# A nanobody against a TfoX N-terminal domain protein

The starting design was a 113-residue nanobody, modelled against a helix and neighbouring residues of a TfoX N-terminal domain-containing protein from Hyphomicrobiales.

Target: MGVSETAKALFDKLVHQQGDKLGVDVGKMLHADALRVAGKGFAFATGDRIVMKLPKERIDELEGEGVGERMTMGSGLKQRTMREWIAIPCDEDEACLELADEARRFVQSL

Starting nanobody: QVQLQESGGGLVQPGGSLRLSCAASGTIDSSNVLGWYRQAPGKERELVASILSDGSTKYAESVEGRFTISRDNVKNTLYLQMNSLKPEDTAMYYCRDLYTNSWGQGTQVTVSS

Co-folded model of the target and the binder:
Amino acid sequence: MGVSETAKALFDKLVHQQGDKLGVDVGKMLHADALRVAGKGFAFATGDRIVMKLPKERIDELEGEGVGERMTMGSGLKQRTMREWIAIPCDEDEACLELADEARRFVQSL
Amino acid sequence: QVQLQESGGGLVQPGGSLRLSCAASGTIDSSNVLGWYRQAPGKERELVASILSDGSTKYAESVEGRFTISRDNVKNTLYLQMNSLKPEDTAMYYCRDLYTNSWGQGTQVTVSS
């Protein structure tokens, strides 16, 4: 399961948006290119989605609004939910751009 | 590994123009995000312009309308056309590949009467 062309294009827009912010670079996370701040990953693409790190309560709100879903790992009965990672469909361009800035700030505060 | 090399800097009068070039010694991936940055004496390095593979651009407010970034994927070259130059544009200019965090060595632009 790689990264779709659409998700890659949106991730390039995120790199374009965030790349001049203090401490931001691109690096590897789980074998994917990820946006990082001070070496800590806050966004990456997988499949048709952009995955971002946000506070648990913020992700609760976003799921309730239908913006995205908590990231899951594994399949079937071994599937588990990542508490601080939300996956957002790559056709949600505006949401991804706004939330990437929020994710950077969250990770920068840790 | 991509190596980047800037050229085209120099001394120019206010109101003049220069065109900077950045050549890659490897292949610039068409999906890369490329940019021009500058650093004036005593200041931090700042973004001047960046360009996505789809041609979308972003400019610093101080240069918008005066500078144009472009790329030639056949020649693996990034350009910065600088018009209506001001003394405030005096700086060392660097090209950068945002994905690899690769930088060139820089080319000096000096705008002075």

All structures and binding effects described here were computed rather than measured. Numbering is sequential along each chain and follows no antibody scheme.

The target helix presented D12, V15, H16 and G19, with D20 in the loop beyond. From the binder's CDR1, V33 lay against D12 and V15. In CDR2, L52 met D12, S50 hydrogen-bonded to H16, and K58 rested on that same histidine. Framework L47 touched D20. In CDR3, R96 hydrogen-bonded to the backbone of G19, L98 met V15, and Y99 sat between the helix and nearby strand residues. Each step started from the baseline, the best design up to that point.

## The CDR loops along the helix

The first step combined S31D+Y99F. Binder S31 had only grazed target K8 and D12, whereas Y99 lay against target F11, V15, V26 and D33 and hydrogen-bonded to D12. Predicted affinity was lower, and the complex could not be modelled reliably. Losing the tyrosine hydroxyl or putting a carboxylate near D12 could each have been responsible.

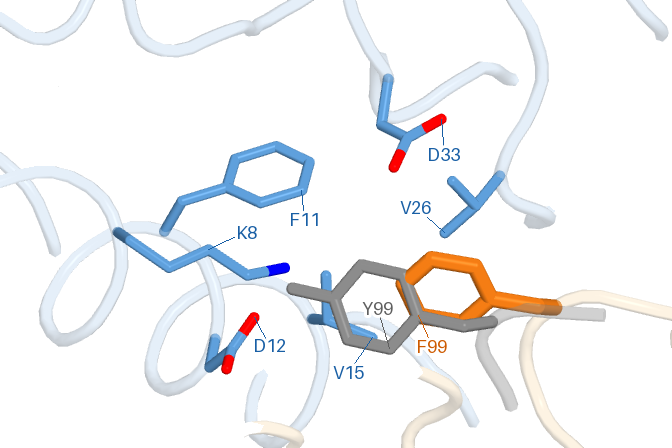
Y99F among target K8, F11, D12, V15, V26 and D33, with the old side chain gray, the new one orange and target residues blue. In every panel, a dashed line is a polar contact in that particular model; only those that persist from model to model count as bonds in the text.

K58G removed the CDR2 side chain that rested on target H16. The modelled interaction was about as strong as before, and lysine stayed. Glycine made only marginal contact with H16, which suggested that the lysine had contributed little overall in this pose.

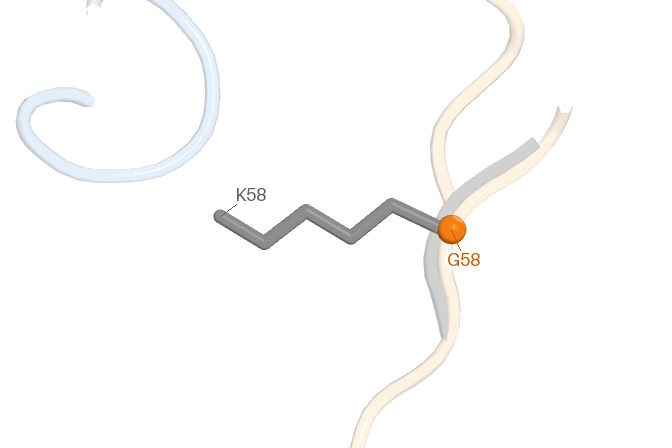
K58G, with the old binder laid onto the new pose and no target residue near enough to draw.

S50E replaced the serine that hydrogen-bonded to target H16. This was predicted to weaken binding and left the binder's placement uncertain. Glutamate can pair with histidine, but it was probably too long for a gap that serine already bridged.

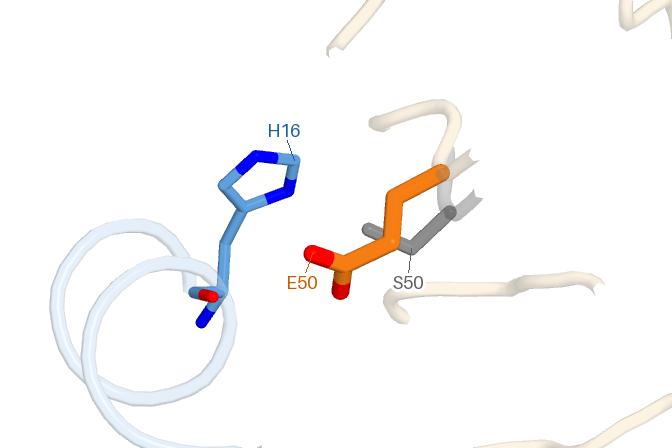
S50E beside target H16.

Next came T57I+Y99A. Binder T57 had been at the fringe of target H16, while Y99 covered the patch around target F11, V15 and V26. The modelled interaction got weaker, with no dependable pose. Alanine would leave that nonpolar patch largely uncovered, a plausible cause, although the isoleucine's effect could not be separated out.

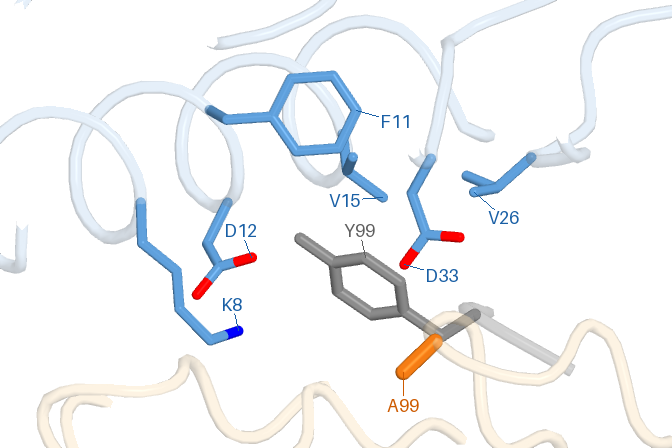
Y99A with target K8, F11, D12, V15, V26 and D33.

L98F+Y99N changed adjacent CDR3 residues, the leucine against target V15 and the tyrosine reaching from the helix to target V26 and D33. The pair was expected to reduce affinity, and the new contacts could not be established. Asparagine can hydrogen-bond but lacks tyrosine's reach and broad ring. That may have explained the loss, so the step gave no separate verdict on F98.

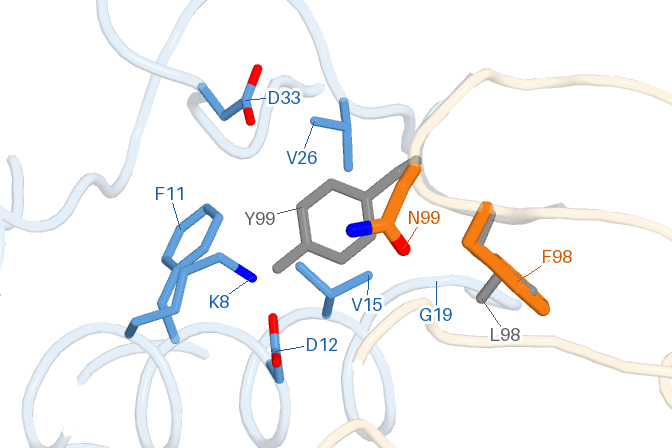
L98F+Y99N laid onto the earlier design's pose, near target F11, D12, V15, G19 and V26.

L52H exchanged the CDR2 leucine lying against target D12. Predicted affinity came out lower, without a trustworthy arrangement of the chains. Histidine might seem a natural partner for aspartate, but leucine's shape and nonpolar surface may have mattered more here than a possible polar bond.

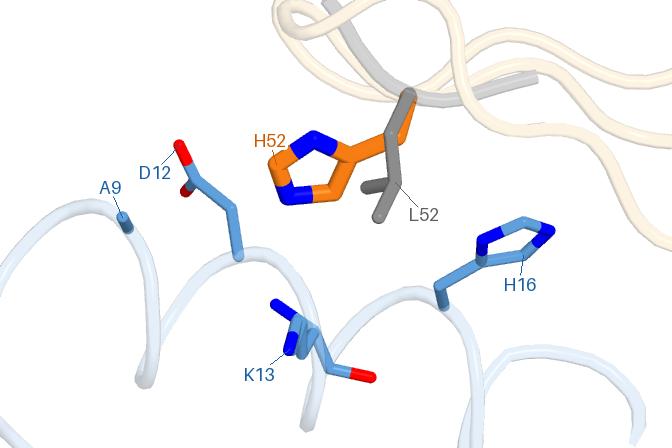
L52H near target A9, D12, K13 and H16.

Y99K replaced only the tyrosine, with its bond to target D12 and its contacts with F11, V15, V26 and D33. It was predicted to weaken binding, and no clear pose emerged. Despite the nearby aspartates, a flexible, positively charged chain apparently could not substitute for a ring on this partly hydrophobic surface.

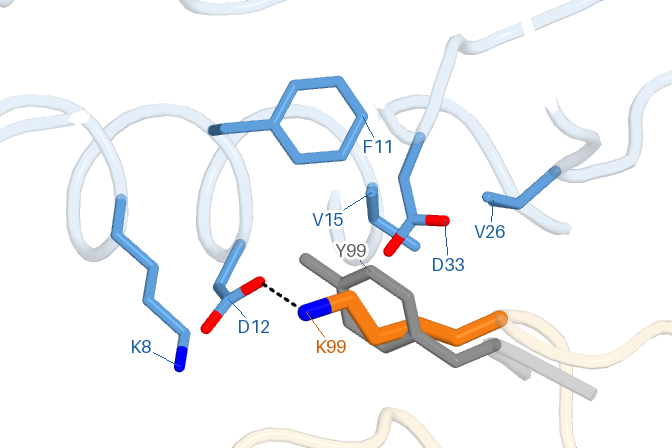
Y99K among target K8, F11, D12, V15, V26 and D33.

V33N altered the CDR1 valine that sat against target D12 and V15. The modelled interaction weakened, and its geometry was uncertain. Asparagine is not much larger than valine, so polarity was the likelier problem: an amide beside V15 could lose its water without finding new partners.

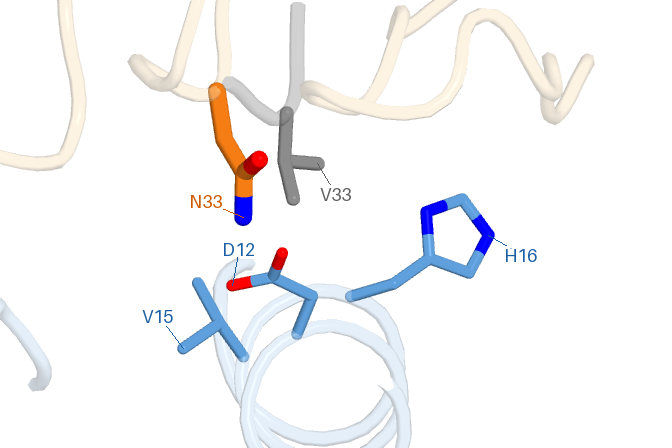
V33N facing target D12, V15 and H16.

L52W put tryptophan in place of the leucine next to target D12. Predicted affinity was lower, and the binder could not be positioned with confidence. The indole may have crowded the helix. Taken with the histidine result, this suggested that the site suited a branched aliphatic side chain better than a rigid ring.

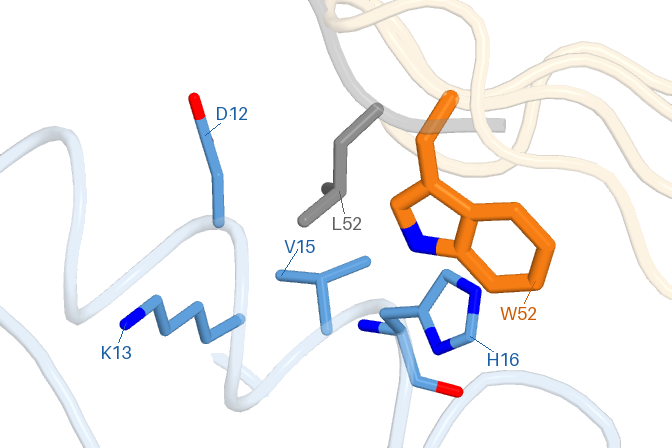
L52W near target D12, K13, V15 and H16.

## The CDR1 and CDR2 rim and the CDR3 contacts

S31L, still on the starting design, replaced the serine that skimmed target K8 and D12. Predicted affinity was much higher, and this variant became the baseline. Leucine itself made no persistent target contact. Instead, binder N32 now lay against target D12 and hydrogen-bonded to it, while binder L98 gained contact with target G19. The benefit therefore seemed indirect, perhaps arising from a change in how CDR1 sat against the helix.

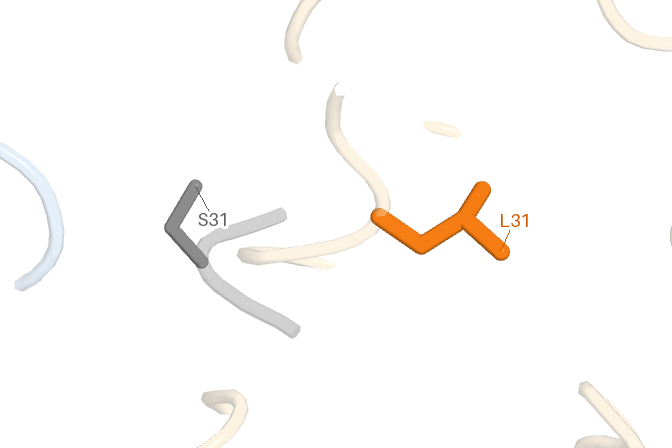
S31L, with the old binder superimposed on the new pose and no target residue within drawing distance.

S56H changed a CDR2 serine at the outer edge of target H16. Predicted affinity was essentially unchanged, so serine was retained. The histidine also only brushed H16, as might be expected of a position largely exposed to solvent.

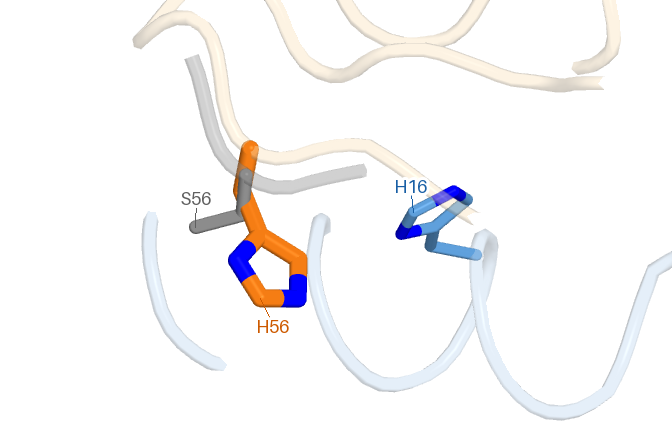
S56H near target H16.

Y99F was then tried alone. In this baseline the tyrosine hydrogen-bonded to both target K8 and D12, while lying against F11, D12, V15, V26 and D33. The replacement was predicted to weaken binding greatly, and it yielded no reliable complex. Because phenylalanine differs only in lacking the hydroxyl, this step pointed to that group and probably its hydrogen bonds. An aromatic ring by itself did not appear to be enough.

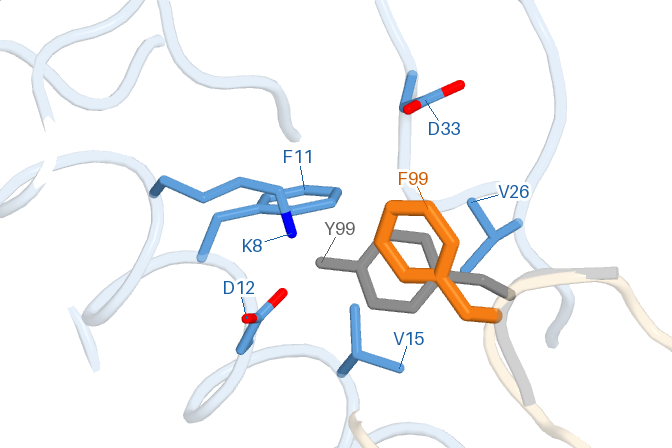
Y99F surrounded by target K8, F11, D12, V15, V26 and D33.

D54K reversed the charge of a CDR2 residue that had no consistent contact with the target. The modelled interaction got much weaker, and the pose was unresolved. Direct contacts did not explain this. The aspartate may have supported the loop's turn or complemented target K13 at a distance, where lysine would be repelled.

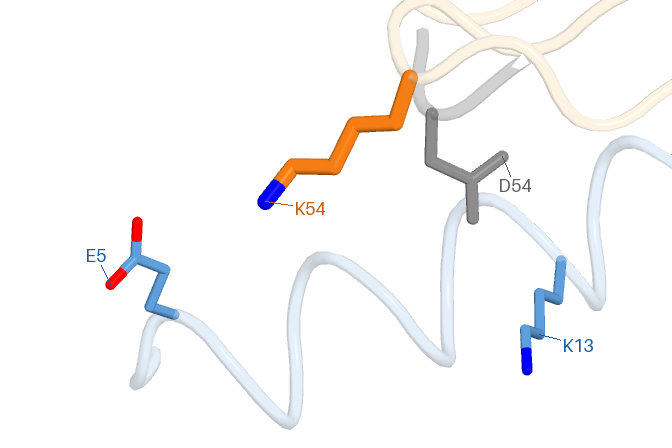
D54K with target E5 and K13.

V33L+R96K made two conservative replacements. Binder V33 now touched target D12, V15 and H16, and R96 hydrogen-bonded to the backbone of target G19. Together they were expected to reduce affinity sharply, and no convincing pose was found. Leucine may have overfilled the valine's space, or lysine may have failed to reproduce arginine's reach and bonding geometry. The step could not distinguish these possibilities.

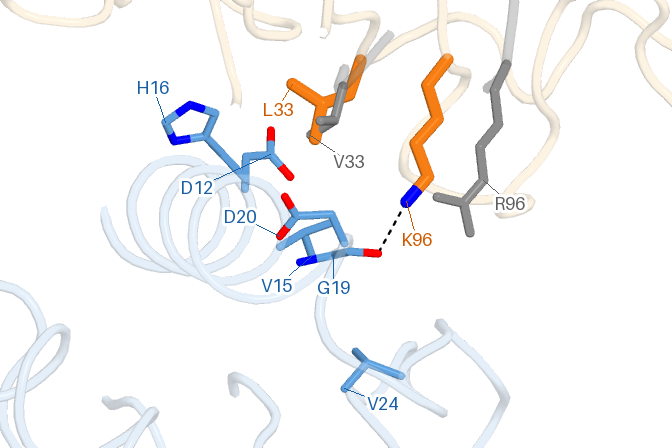
V33L+R96K along target D12, V15, H16, G19, D20 and V24.

R96Y changed only the arginine bonded to the target's G19 backbone. Predicted affinity was far lower. Tyrosine made no lasting contact with the target. Carbonyls at the end of a helix are good partners for a long, positively charged hydrogen-bond donor, which may be why arginine suited this spot.

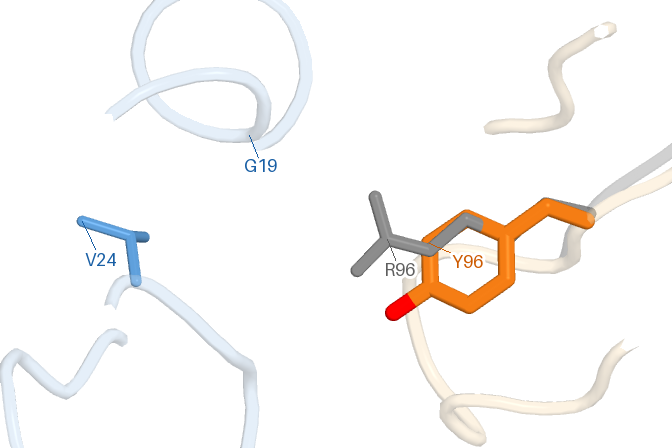
R96Y near target G19 and V24.

## Around target H16 and D12

S56N returned to the serine that lightly touched target H16. The modelled interaction held about level, and the baseline was kept. Asparagine made only glancing contact with target K13 and H16. Serine, histidine and asparagine thus behaved alike here, probably because none engaged the helix closely.

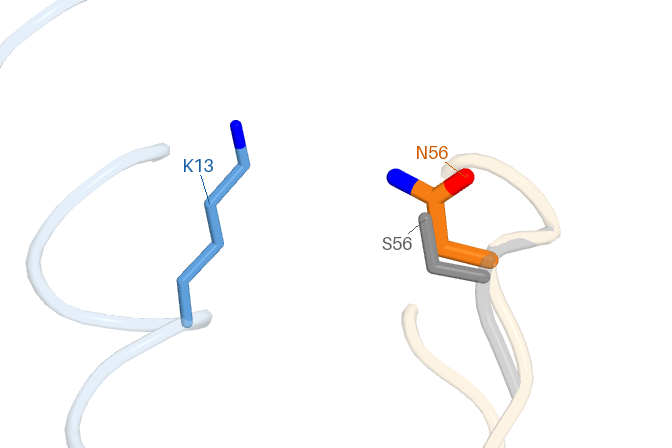
S56N beside target K13.

K58Y replaced a lysine that, in this baseline, lay against target H16, hydrogen-bonded to its backbone and formed a salt bridge with target D20. The change was predicted to strengthen binding greatly and was carried forward alongside S31L. Tyrosine kept the contact with H16 but neither polar bond.

The surroundings also rearranged. Binder framework Y37 met target D20 and hydrogen-bonded to it, while binder L47 lost its contact there. Binder N32 left target D12 and hydrogen-bonded to target K8. Since glycine had earlier been about as good as lysine, the gain probably came from something tyrosine added, whether a broad ring against the histidine, the adjusted pose, or both.

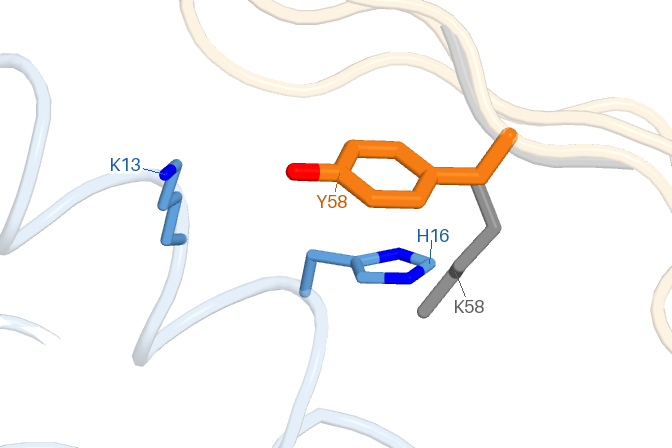
K58Y near target K13 and H16, with the old binder laid onto the new pose.

Y58E then exchanged that ring on target H16 for a carboxylate. Predicted affinity was lower, so tyrosine stayed. Glutamate still lay against H16 and even added a hydrogen bond to it. That bond presumably did not repay the loss of aromatic surface, or the cost of bringing negative charge toward target D20.

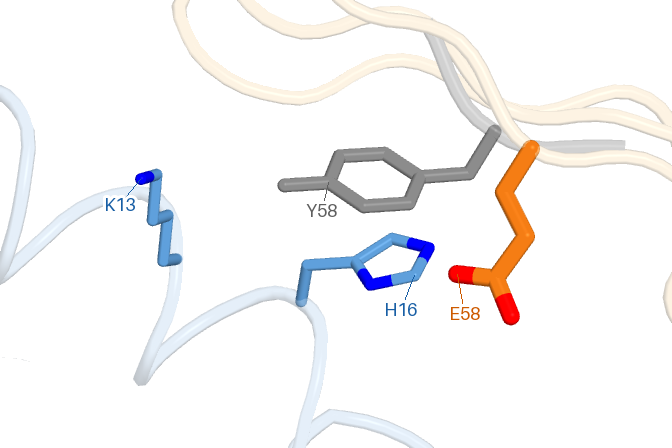
Y58E with target K13 and H16.

N32R+L98F changed the CDR1 asparagine bonded to target K8 and the CDR3 leucine touching target V15. The combination was expected to enhance affinity and became the baseline. R32 lay along target K8 and D12 and formed a salt bridge with D12, although its charge came close to that of K8. F98 spread across target V15, H16 and G19. Elsewhere, binder L52 gained contact with H16 and binder V33 lost contact with V15.

Either the salt bridge or the wider aromatic contact could have supplied the gain, as neither replacement was tested alone. F98 was at least compatible with an improvement when Y99 was present, which fitted the idea that the earlier L98F+Y99N loss had come from removing the tyrosine.

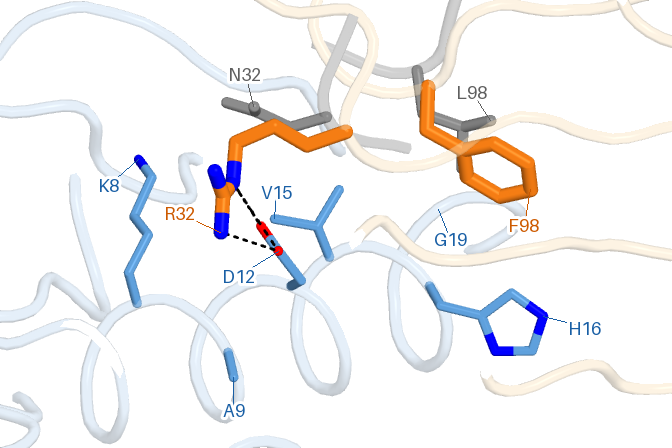
N32R+L98F along target K8, A9, D12, V15, H16 and G19.

## The interface as a whole

The best design carried S31L+N32R+K58Y+L98F. Its predicted affinity was far higher than that of the start, and its interface was modelled with confidence.

Final nanobody: QVQLQESGGGLVQPGGSLRLSCAASGTIDSLRVLGWYRQAPGKERELVASILSDGSTYYAESVEGRFTISRDNVKNTLYLQMNSLKPEDTAMYYCRDFYTNSWGQGTQVTVSS

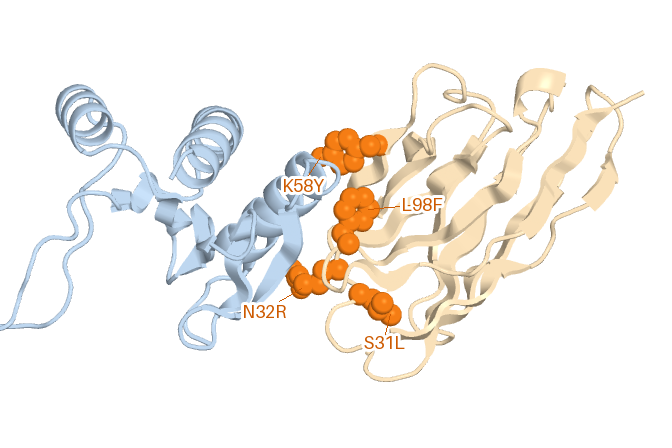
The final complex, with the target pale blue, the binder pale orange and side chains that differ from the start as orange spheres.

The predictions favored a binder that covered the target helix from K8 to G19 with nonpolar surface while supplying well-placed partners for D12, H16 and D20. In CDR3, that meant tyrosine at 99, with its ring against target F11, V15 and V26 and its hydroxyl bonded to D12. It also meant arginine at 96, which in the final model reached both the G19 backbone and the D20 carboxylate, the latter also held by binder Y37.

Around target H16, the favored binder residues were an aromatic tyrosine at 58 and a small hydrogen-bonding serine at 50, with aliphatic V33 and L52 spanning D12 and H16. Binder S53 also hydrogen-bonded to D12 in the final model, though neither it nor Y37 was varied. R32 and F98 were favored as a pair, while L31 and D54 seemed to matter without steady target contact. Position 56 was indifferent to the replacements tried.

The predictions argued against losing the hydroxyl or ring at 99, exchanging arginine for tyrosine at 96, and placing an amide at 33, rings at 52, lysine at 54 or glutamate at 50 or 58. Across this helix, a promising charge or an extra hydrogen bond appeared to be a poor trade for a side chain that already fitted.